Scientist: The target is thiosulfate sulfurtransferase from Campylobacter: MNIPNNHIVDIRRPSEWMEFGVLEGSKLITFENLNGKINPMFLPLIEQNFKKDDEIVLMCHTALRSKAAMKFLQEKGYSNVKDIKGGAYYFEKMGAKFMPYSGE

The starting nanobody, numbered sequentially like the target, is: QWQLVESGGGLVQAGGSLRLSCTASGFTFSKRLIGWYRQTAGNEREWVAFIISNGTTYYADSVKGRFTISRDNAKNTVYLQMNSLKPEDTAVYYCAATFPRPYRLSWGQGTPVTVSS

The two are predicted to dock like this:
Amino acid sequence: MNIPNNHIVDIRRPSEWMEFGVLEGSKLITFENLNGKINPMFLPLIEQNFKKDDEIVLMCHTALRSKAAMKFLQEKGYSNVKDIKGGAYYFEKMGAKFMPYSGE
Amino acid sequence: QWQLVESGGGLVQAGGSLRLSCTASGFTFSKRLIGWYRQTAGNEREWVAFIISNGTTYYADSVKGRFTISRDNAKNTVYLQMNSLKPEDTAVYYCAATFPRPYRLSWGQGTPVTVSS
């Protein structure tokens, strides 16, 4: 599977980016905050970066978060949203380069 | 060096209106998510409204129909028109902009709004 990194939305939380690193070129947009609520910036940042029929590949450690984000975007009219089985582990196995994330 | 400066806050009676402004220097708004948050003492900042680069707007449920966000790219300024104000709208209002790390917001100094009954 040949997925450009700029089609990938990493929906993990910042603590996960800091612990495990990030794919260079991916969009770092948390879907669900620690308080369990959807990040209010999630949809606006998706719309700013993607058209409704663009390929969007969601990356997360858990299938629950990625499936929830996919359903959320589909309900908002995004027609080409994908969830990669295995999440970040899949990309590591395929040889993708994860870079440290400083957080600030 | 960049900066966000809010203005337009003040004291207003319930049912009244205020227009907040936020002007950027050192960067341009045109390609960024810009928005407003508000904060009462002892609480986390609460998002109020966002506007994105193509002009699409988003509002918290508590302000829908009463508040309107807009921007003037030539003046590098974003506005929040607040109508039908209620005492629960009392807060310090902060302008915010996203930078290349999309989860990160940079803040202005805030402009206080008090809505009296």

Colleague: Every structure and binding effect we discuss is a computed prediction, not a measurement.

Scientist: The first trial puts glycine in place of the binder's Pro102, in CDR3, where proline grazes target Leu28. What happens?

Colleague: It ranks higher and becomes the baseline for further mutations. Gly102 brushes target Leu28 and Leu45, while binder Leu33 trades packing on target Pro44 for Met41. A more flexible loop may let the nanobody settle differently.

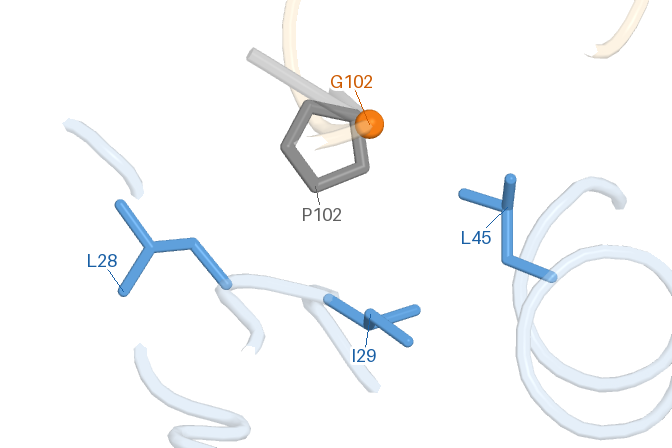
Glycine (orange) in place of Pro102 (gray), with target Leu28, Ile29 and Leu45 in blue. Only one of the repeated predictions is pictured each time, with dashes for its possible hydrogen bonds; some don't hold up in repeat predictions, and the text doesn't count them.

Scientist: Binder Leu105, also in CDR3, rests against target Met41. What about tyrosine in its place?

Colleague: That scores far below the baseline, and no reliable bound structure emerges. Perhaps the larger ring cannot fit where leucine meets methionine.

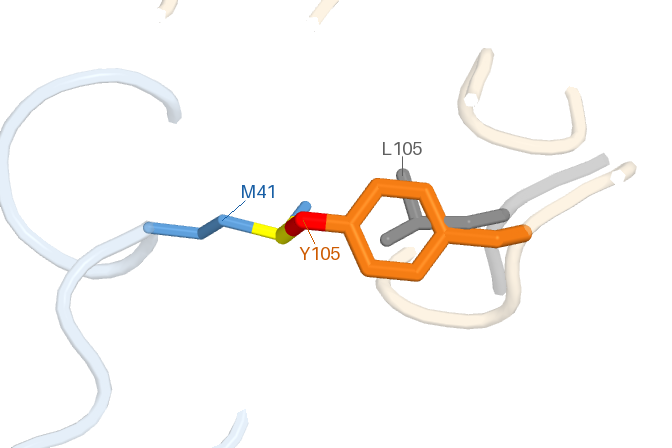
Tyrosine in place of Leu105, with target Met41.

Scientist: And tyrosine in place of CDR3's Arg104, which packs against target Gly103 and hydrogen-bonds to its backbone?

Colleague: It ranks about level, so arginine stays. Tyrosine keeps the packing without the hydrogen bond, suggesting that this bond contributes little.

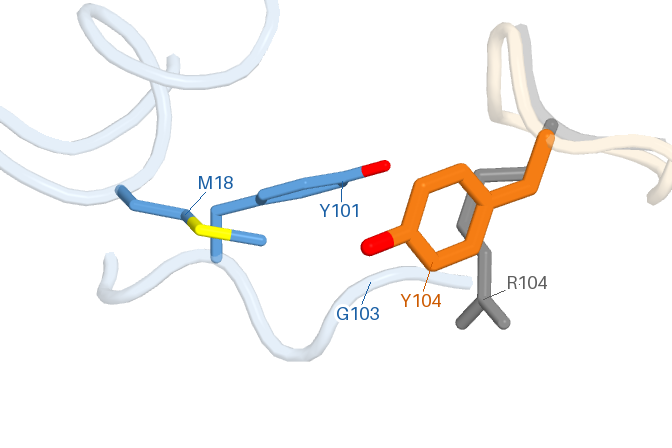
Tyrosine in place of Arg104, with target Met18, Tyr101 and Gly103.

Scientist: Next come glutamate in place of Arg32, in CDR1, and leucine in place of Gly102. The old residues lightly touch target Gln48 and Leu45, respectively.

Colleague: The pair is expected to help and is carried forward. Both light contacts persist, while binder Tyr103 leaves target Trp17 and packs against Lys27 and Ile29. Either the charge reversal or a shifted loop could be responsible; this trial cannot separate them.

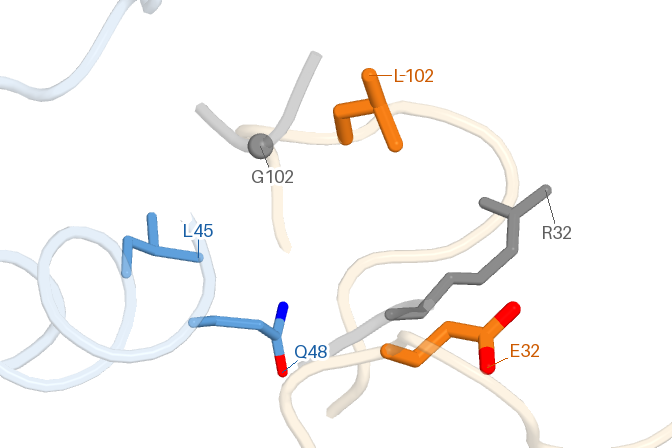
Leucine in place of Gly102 and glutamate in place of Arg32, with target Leu45 and Gln48.

Scientist: What about glycine in place of Ser53, serine in place of Thr98 and isoleucine in place of Leu105? Ser53, in CDR2, makes a backbone hydrogen bond to target Gln48. In CDR3, Thr98 skims target Met41 and Leu45, and Leu105 leans on Met41.

Colleague: Together they rank far lower, with no dependable placement on the target. Glycine might loosen CDR2, or isoleucine's branching might fit poorly, but no single mutation can be blamed.

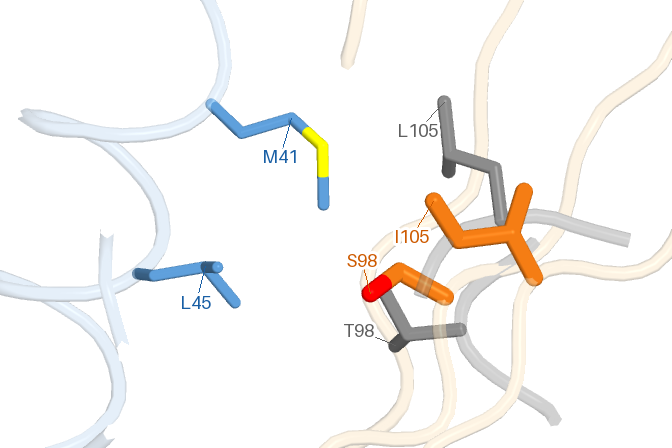
Isoleucine in place of Leu105 and serine in place of Thr98, overlaid on the earlier pose with target Met41 and Leu45.

Scientist: Now take asparagine in place of Glu32, arginine in place of CDR2's Thr56 and threonine in place of Arg104. Glu32 and Thr56 just reach target Gln48 and Glu47, respectively, and Arg104 bonds to the backbone of target Gly103.

Colleague: The ranking is essentially unchanged, and the baseline stays. Arg56 forms a salt bridge with target Glu47, Asn32 still grazes Gln48, and Thr104 brushes target Tyr101 and Glu104. Gains and losses may cancel, or all may be small.

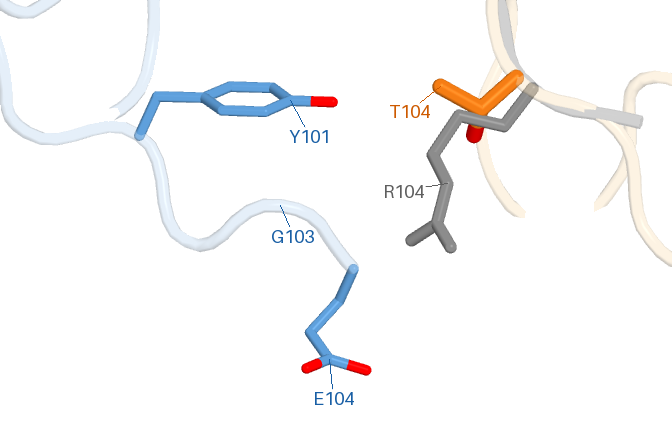
Threonine in place of Arg104, with target Tyr101, Gly103 and Glu104.

Scientist: What does arginine in place of Glu32 do alone, given glutamate's faint contact with target Gln48?

Colleague: It is expected to hurt greatly. Arginine touches Gln48 just as faintly, though binder Arg101 loses its packing against target Glu104. Local contacts hardly explain so large an effect. Possibly the added positive charge disturbs CDR3, which already carries two arginines.

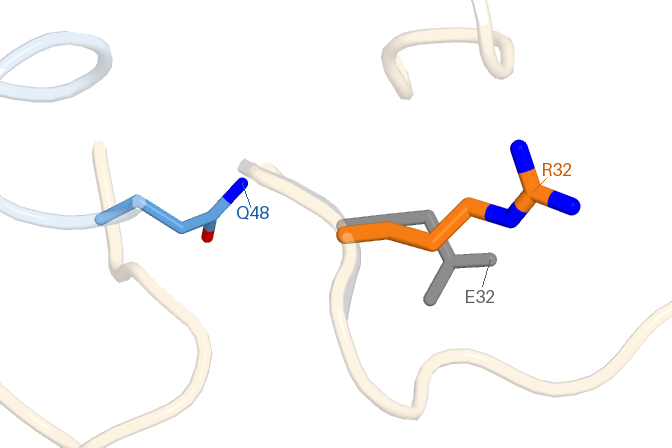
Arginine in place of Glu32, with target Gln48.

Scientist: Suppose arginine in place of Glu32 comes with threonine in place of Ser53. Both old residues meet target Gln48, the serine through a backbone hydrogen bond.

Colleague: This scores far below the baseline. Thr53 keeps the bond and adds packing on Gln48, while binder Tyr103 loses target Lys27. Arg32 alone is enough for a large drop, so we learn little about threonine.

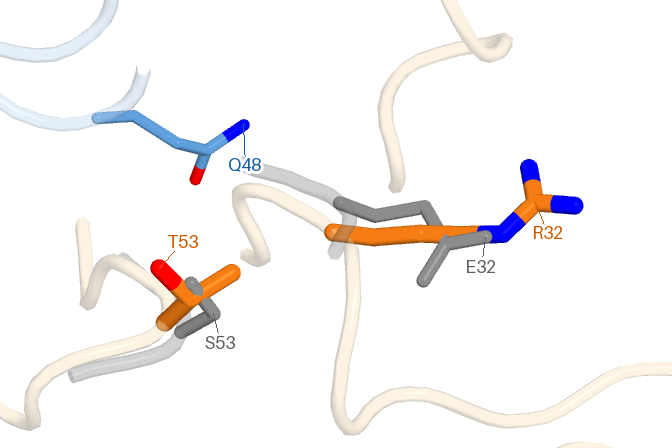
Threonine in place of Ser53 and arginine in place of Glu32, with target Gln48.

Scientist: Phe50, in CDR2, lies against target Pro40, Met41 and Pro44. How does tryptophan fare in its place?

Colleague: It ranks lower. Tryptophan still packs against Met41 and Pro44, but swaps the packing on Pro40 for a hydrogen bond to its backbone. This nonpolar patch seems to suit the smaller ring better.

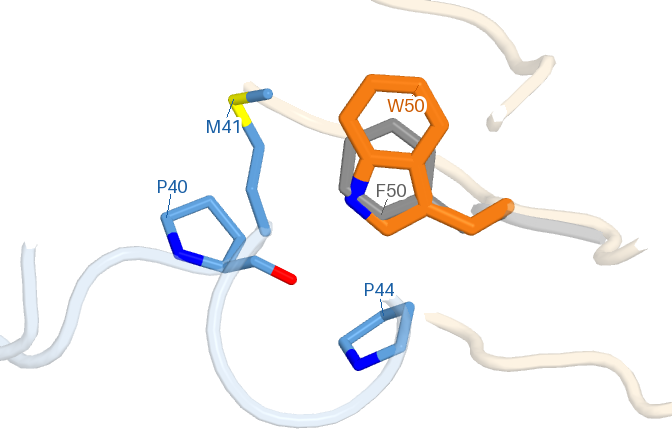
Tryptophan in place of Phe50, with target Pro40, Met41 and Pro44.

Scientist: And arginine in place of Glu32, beside target Gln48, with threonine in place of Arg104, which bonds to target Gly103?

Colleague: The combination ranks far lower. Arg32 grazes Gln48, Thr104 only skims target Tyr101 and Gly103, and binder Arg101 again loses target Glu104. The resemblance to Arg32 alone makes that mutation the likely cause.

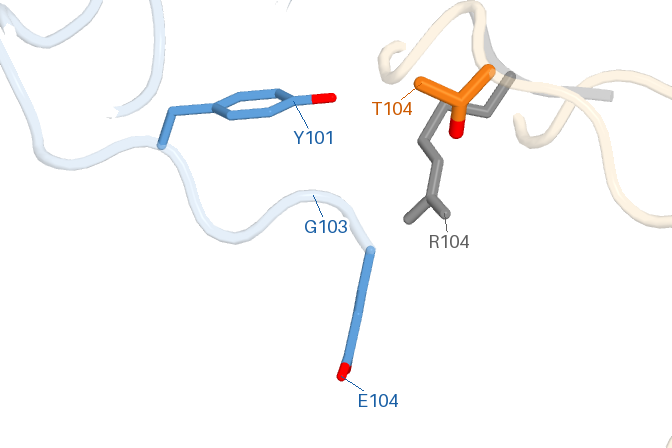
Threonine in place of Arg104, with target Tyr101, Gly103 and Glu104.

Scientist: Another trial has phenylalanine in place of Leu33, arginine in place of Tyr58 and isoleucine in place of Leu105. Leu33, in CDR1, covers target Pro44 and Leu45. Tyr58, in CDR2, covers target Leu43 and Pro44 and hydrogen-bonds to Glu47, while Leu105 meets Met41.

Colleague: These are expected to hurt badly, and the modelled complex is too uncertain to show new contacts. Three residues that fit against the target's helix change at once, which may spoil the fit, but their shares are unknown.

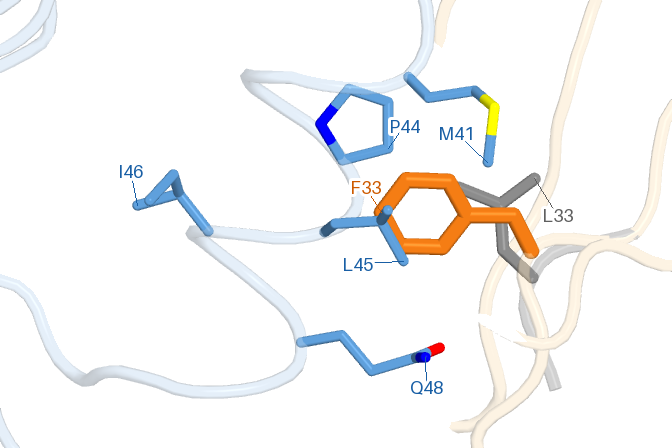
Phenylalanine in place of Leu33, overlaid on the earlier pose with target Met41, Pro44, Leu45, Ile46 and Gln48.

Scientist: Consider arginine in place of Glu32, tryptophan in place of Phe99 and glycine in place of Leu102. Phe99, in CDR3, has no consistent target contact; the other two brush target Gln48 and Leu45.

Colleague: That scores below the baseline. Trp99 packs against target Glu104, while binder Arg101 leaves it for target Leu28 and the backbones of Leu23 and Ser26. The drop is smaller than with Arg32 alone, so the rearranged loop may partly compensate.

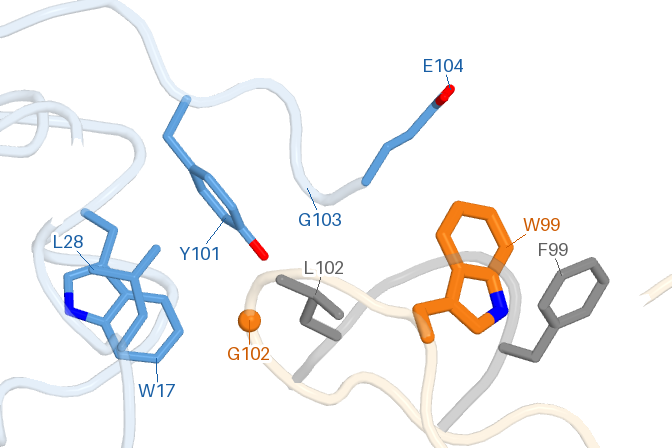
Glycine in place of Leu102 and tryptophan in place of Phe99, with the old binder overlaid on the new pose beside target Trp17, Leu28, Tyr101, Gly103 and Glu104.

Scientist: What about tryptophan in place of Tyr58 alone, where tyrosine contacts target Leu43, Pro44 and Glu47?

Colleague: It ranks far lower and yields no trustworthy binding arrangement. Tyrosine probably suits this spot because its ring packs while its hydroxyl can bond to glutamate. Tryptophan is bulkier and lacks that hydroxyl.

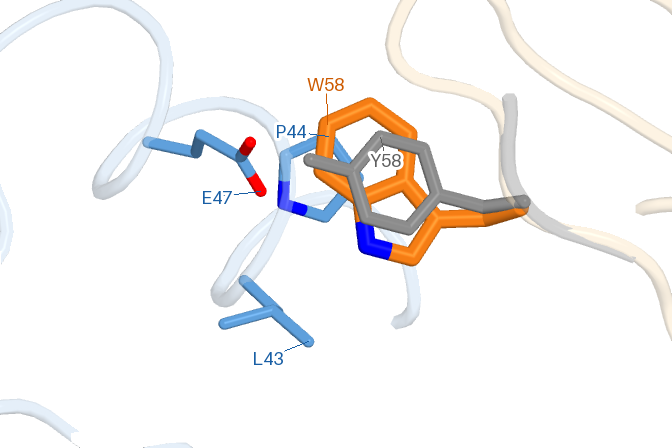
Tryptophan in place of Tyr58, overlaid on the earlier pose with target Leu43, Pro44 and Glu47.

Scientist: And glycine alone in place of Leu102, which lightly touches target Leu45?

Colleague: It scores about even, so leucine stays. Glycine makes the same light contact. Since the two seem interchangeable here, the earlier gain from Glu32 and Leu102 together probably comes from position 32.

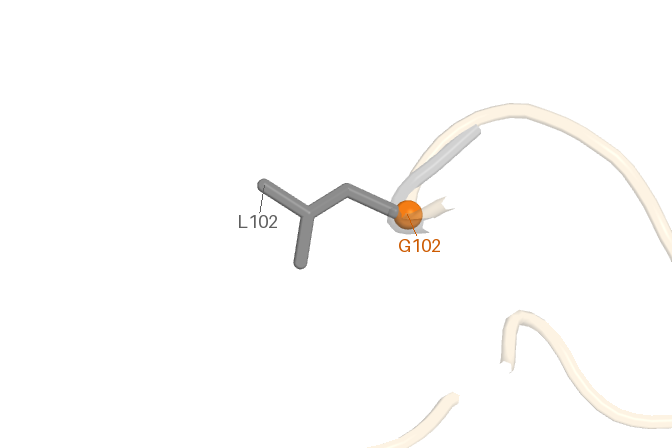
Glycine in place of Leu102, with no target residue near enough to draw.

Scientist: Aspartate in place of Arg104 reverses the charge of the residue bonded to target Gly103's backbone. How does that rank?

Colleague: About the same, and it is not kept. Asp104 loses the bond and grazes target Met41, while binder Arg101 now packs against Gly103. This position appears to tolerate either charge.

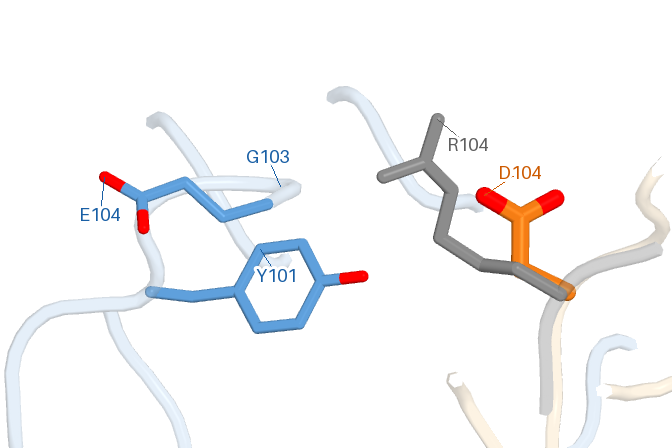
Aspartate in place of Arg104, with target Tyr101, Gly103 and Glu104.

Scientist: What about serine in place of Asn54, lysine in place of Thr56 and proline in place of Leu102? The two old CDR2 residues just reach target Glu47, and Leu102 brushes target Leu45.

Colleague: This scores above the baseline and replaces it. Lys56 packs against Glu47 and forms a salt bridge with it, Ser54 has no lasting contact, and Pro102 still brushes Leu45. The salt bridge is a plausible reason, but it is never isolated, and the Arg56 variant makes one without a net gain.

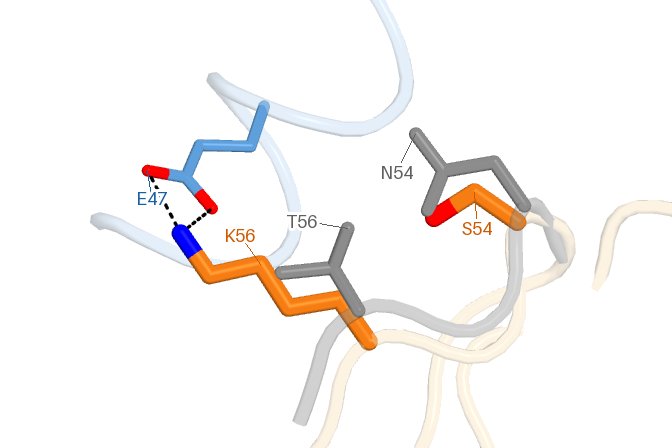
Lysine in place of Thr56 and serine in place of Asn54, with target Glu47.

Scientist: Now take asparagine in place of Ser53, valine in place of Tyr58 and threonine in place of Arg104. In this baseline, Ser53 bonds to target Gln48, Tyr58 engages target Pro44 and Glu47, and Arg104 bonds to target Tyr101 and the backbone of Glu104.

Colleague: The set is expected to hurt severely, with no convincing complex to inspect. Losing Tyr58's ring and hydroxyl is a reasonable suspect, given the tryptophan result, though the other mutations may contribute.

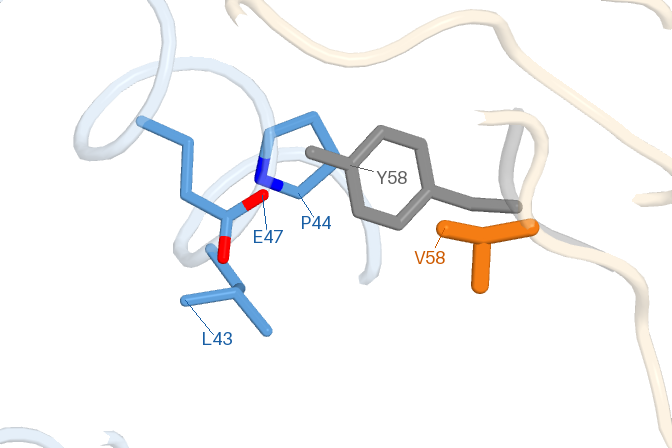
Valine in place of Tyr58, overlaid on the earlier pose with target Leu43, Pro44 and Glu47.

Scientist: Which design ranks highest overall?

Colleague: The one with Glu32, Ser54 and Lys56, and with proline back at 102. It scores far above the start, and its interface is predicted with confidence: QWQLVESGGGLVQAGGSLRLSCTASGFTFSKELIGWYRQTAGNEREWVAFIISSGKTYYADSVKGRFTISRDNAKNTVYLQMNSLKPEDTAVYYCAATFPRPYRLSWGQGTPVTVSS

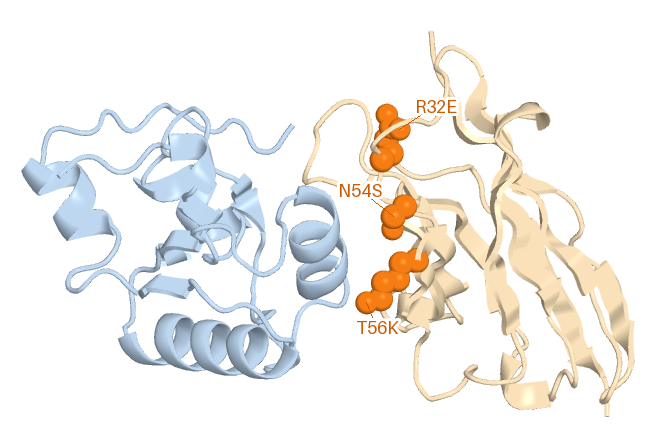
The whole final complex, with the target pale blue, the binder pale orange and side chains that differ from the start as orange spheres.

Scientist: So what does this target want from a binder?

Colleague: The predictions favor a closely fitted nonpolar surface over target Pro40, Met41, Pro44 and Leu45, supplied by binder Leu33, Trp47, Phe50, Ile52, Tyr58 and Leu105. Beside it, they favor polar partners: a hydrogen bond from Tyr58 and possibly a positive charge at 56 for target Glu47, and Ser53's backbone bond for target Gln48. In CDR3, Tyr103 covers the target strand from Lys27 to Ile29, while Arg101 and Arg104 reach target Glu104.

Binder positions 102 and 104 accept varied side chains. At 32, the predictions favor glutamate and argue strongly against arginine, even though neither makes much contact. They also argue against enlarging the packing residues, since tryptophan at 50 or 58 and tyrosine at 105 each rank lower on their own.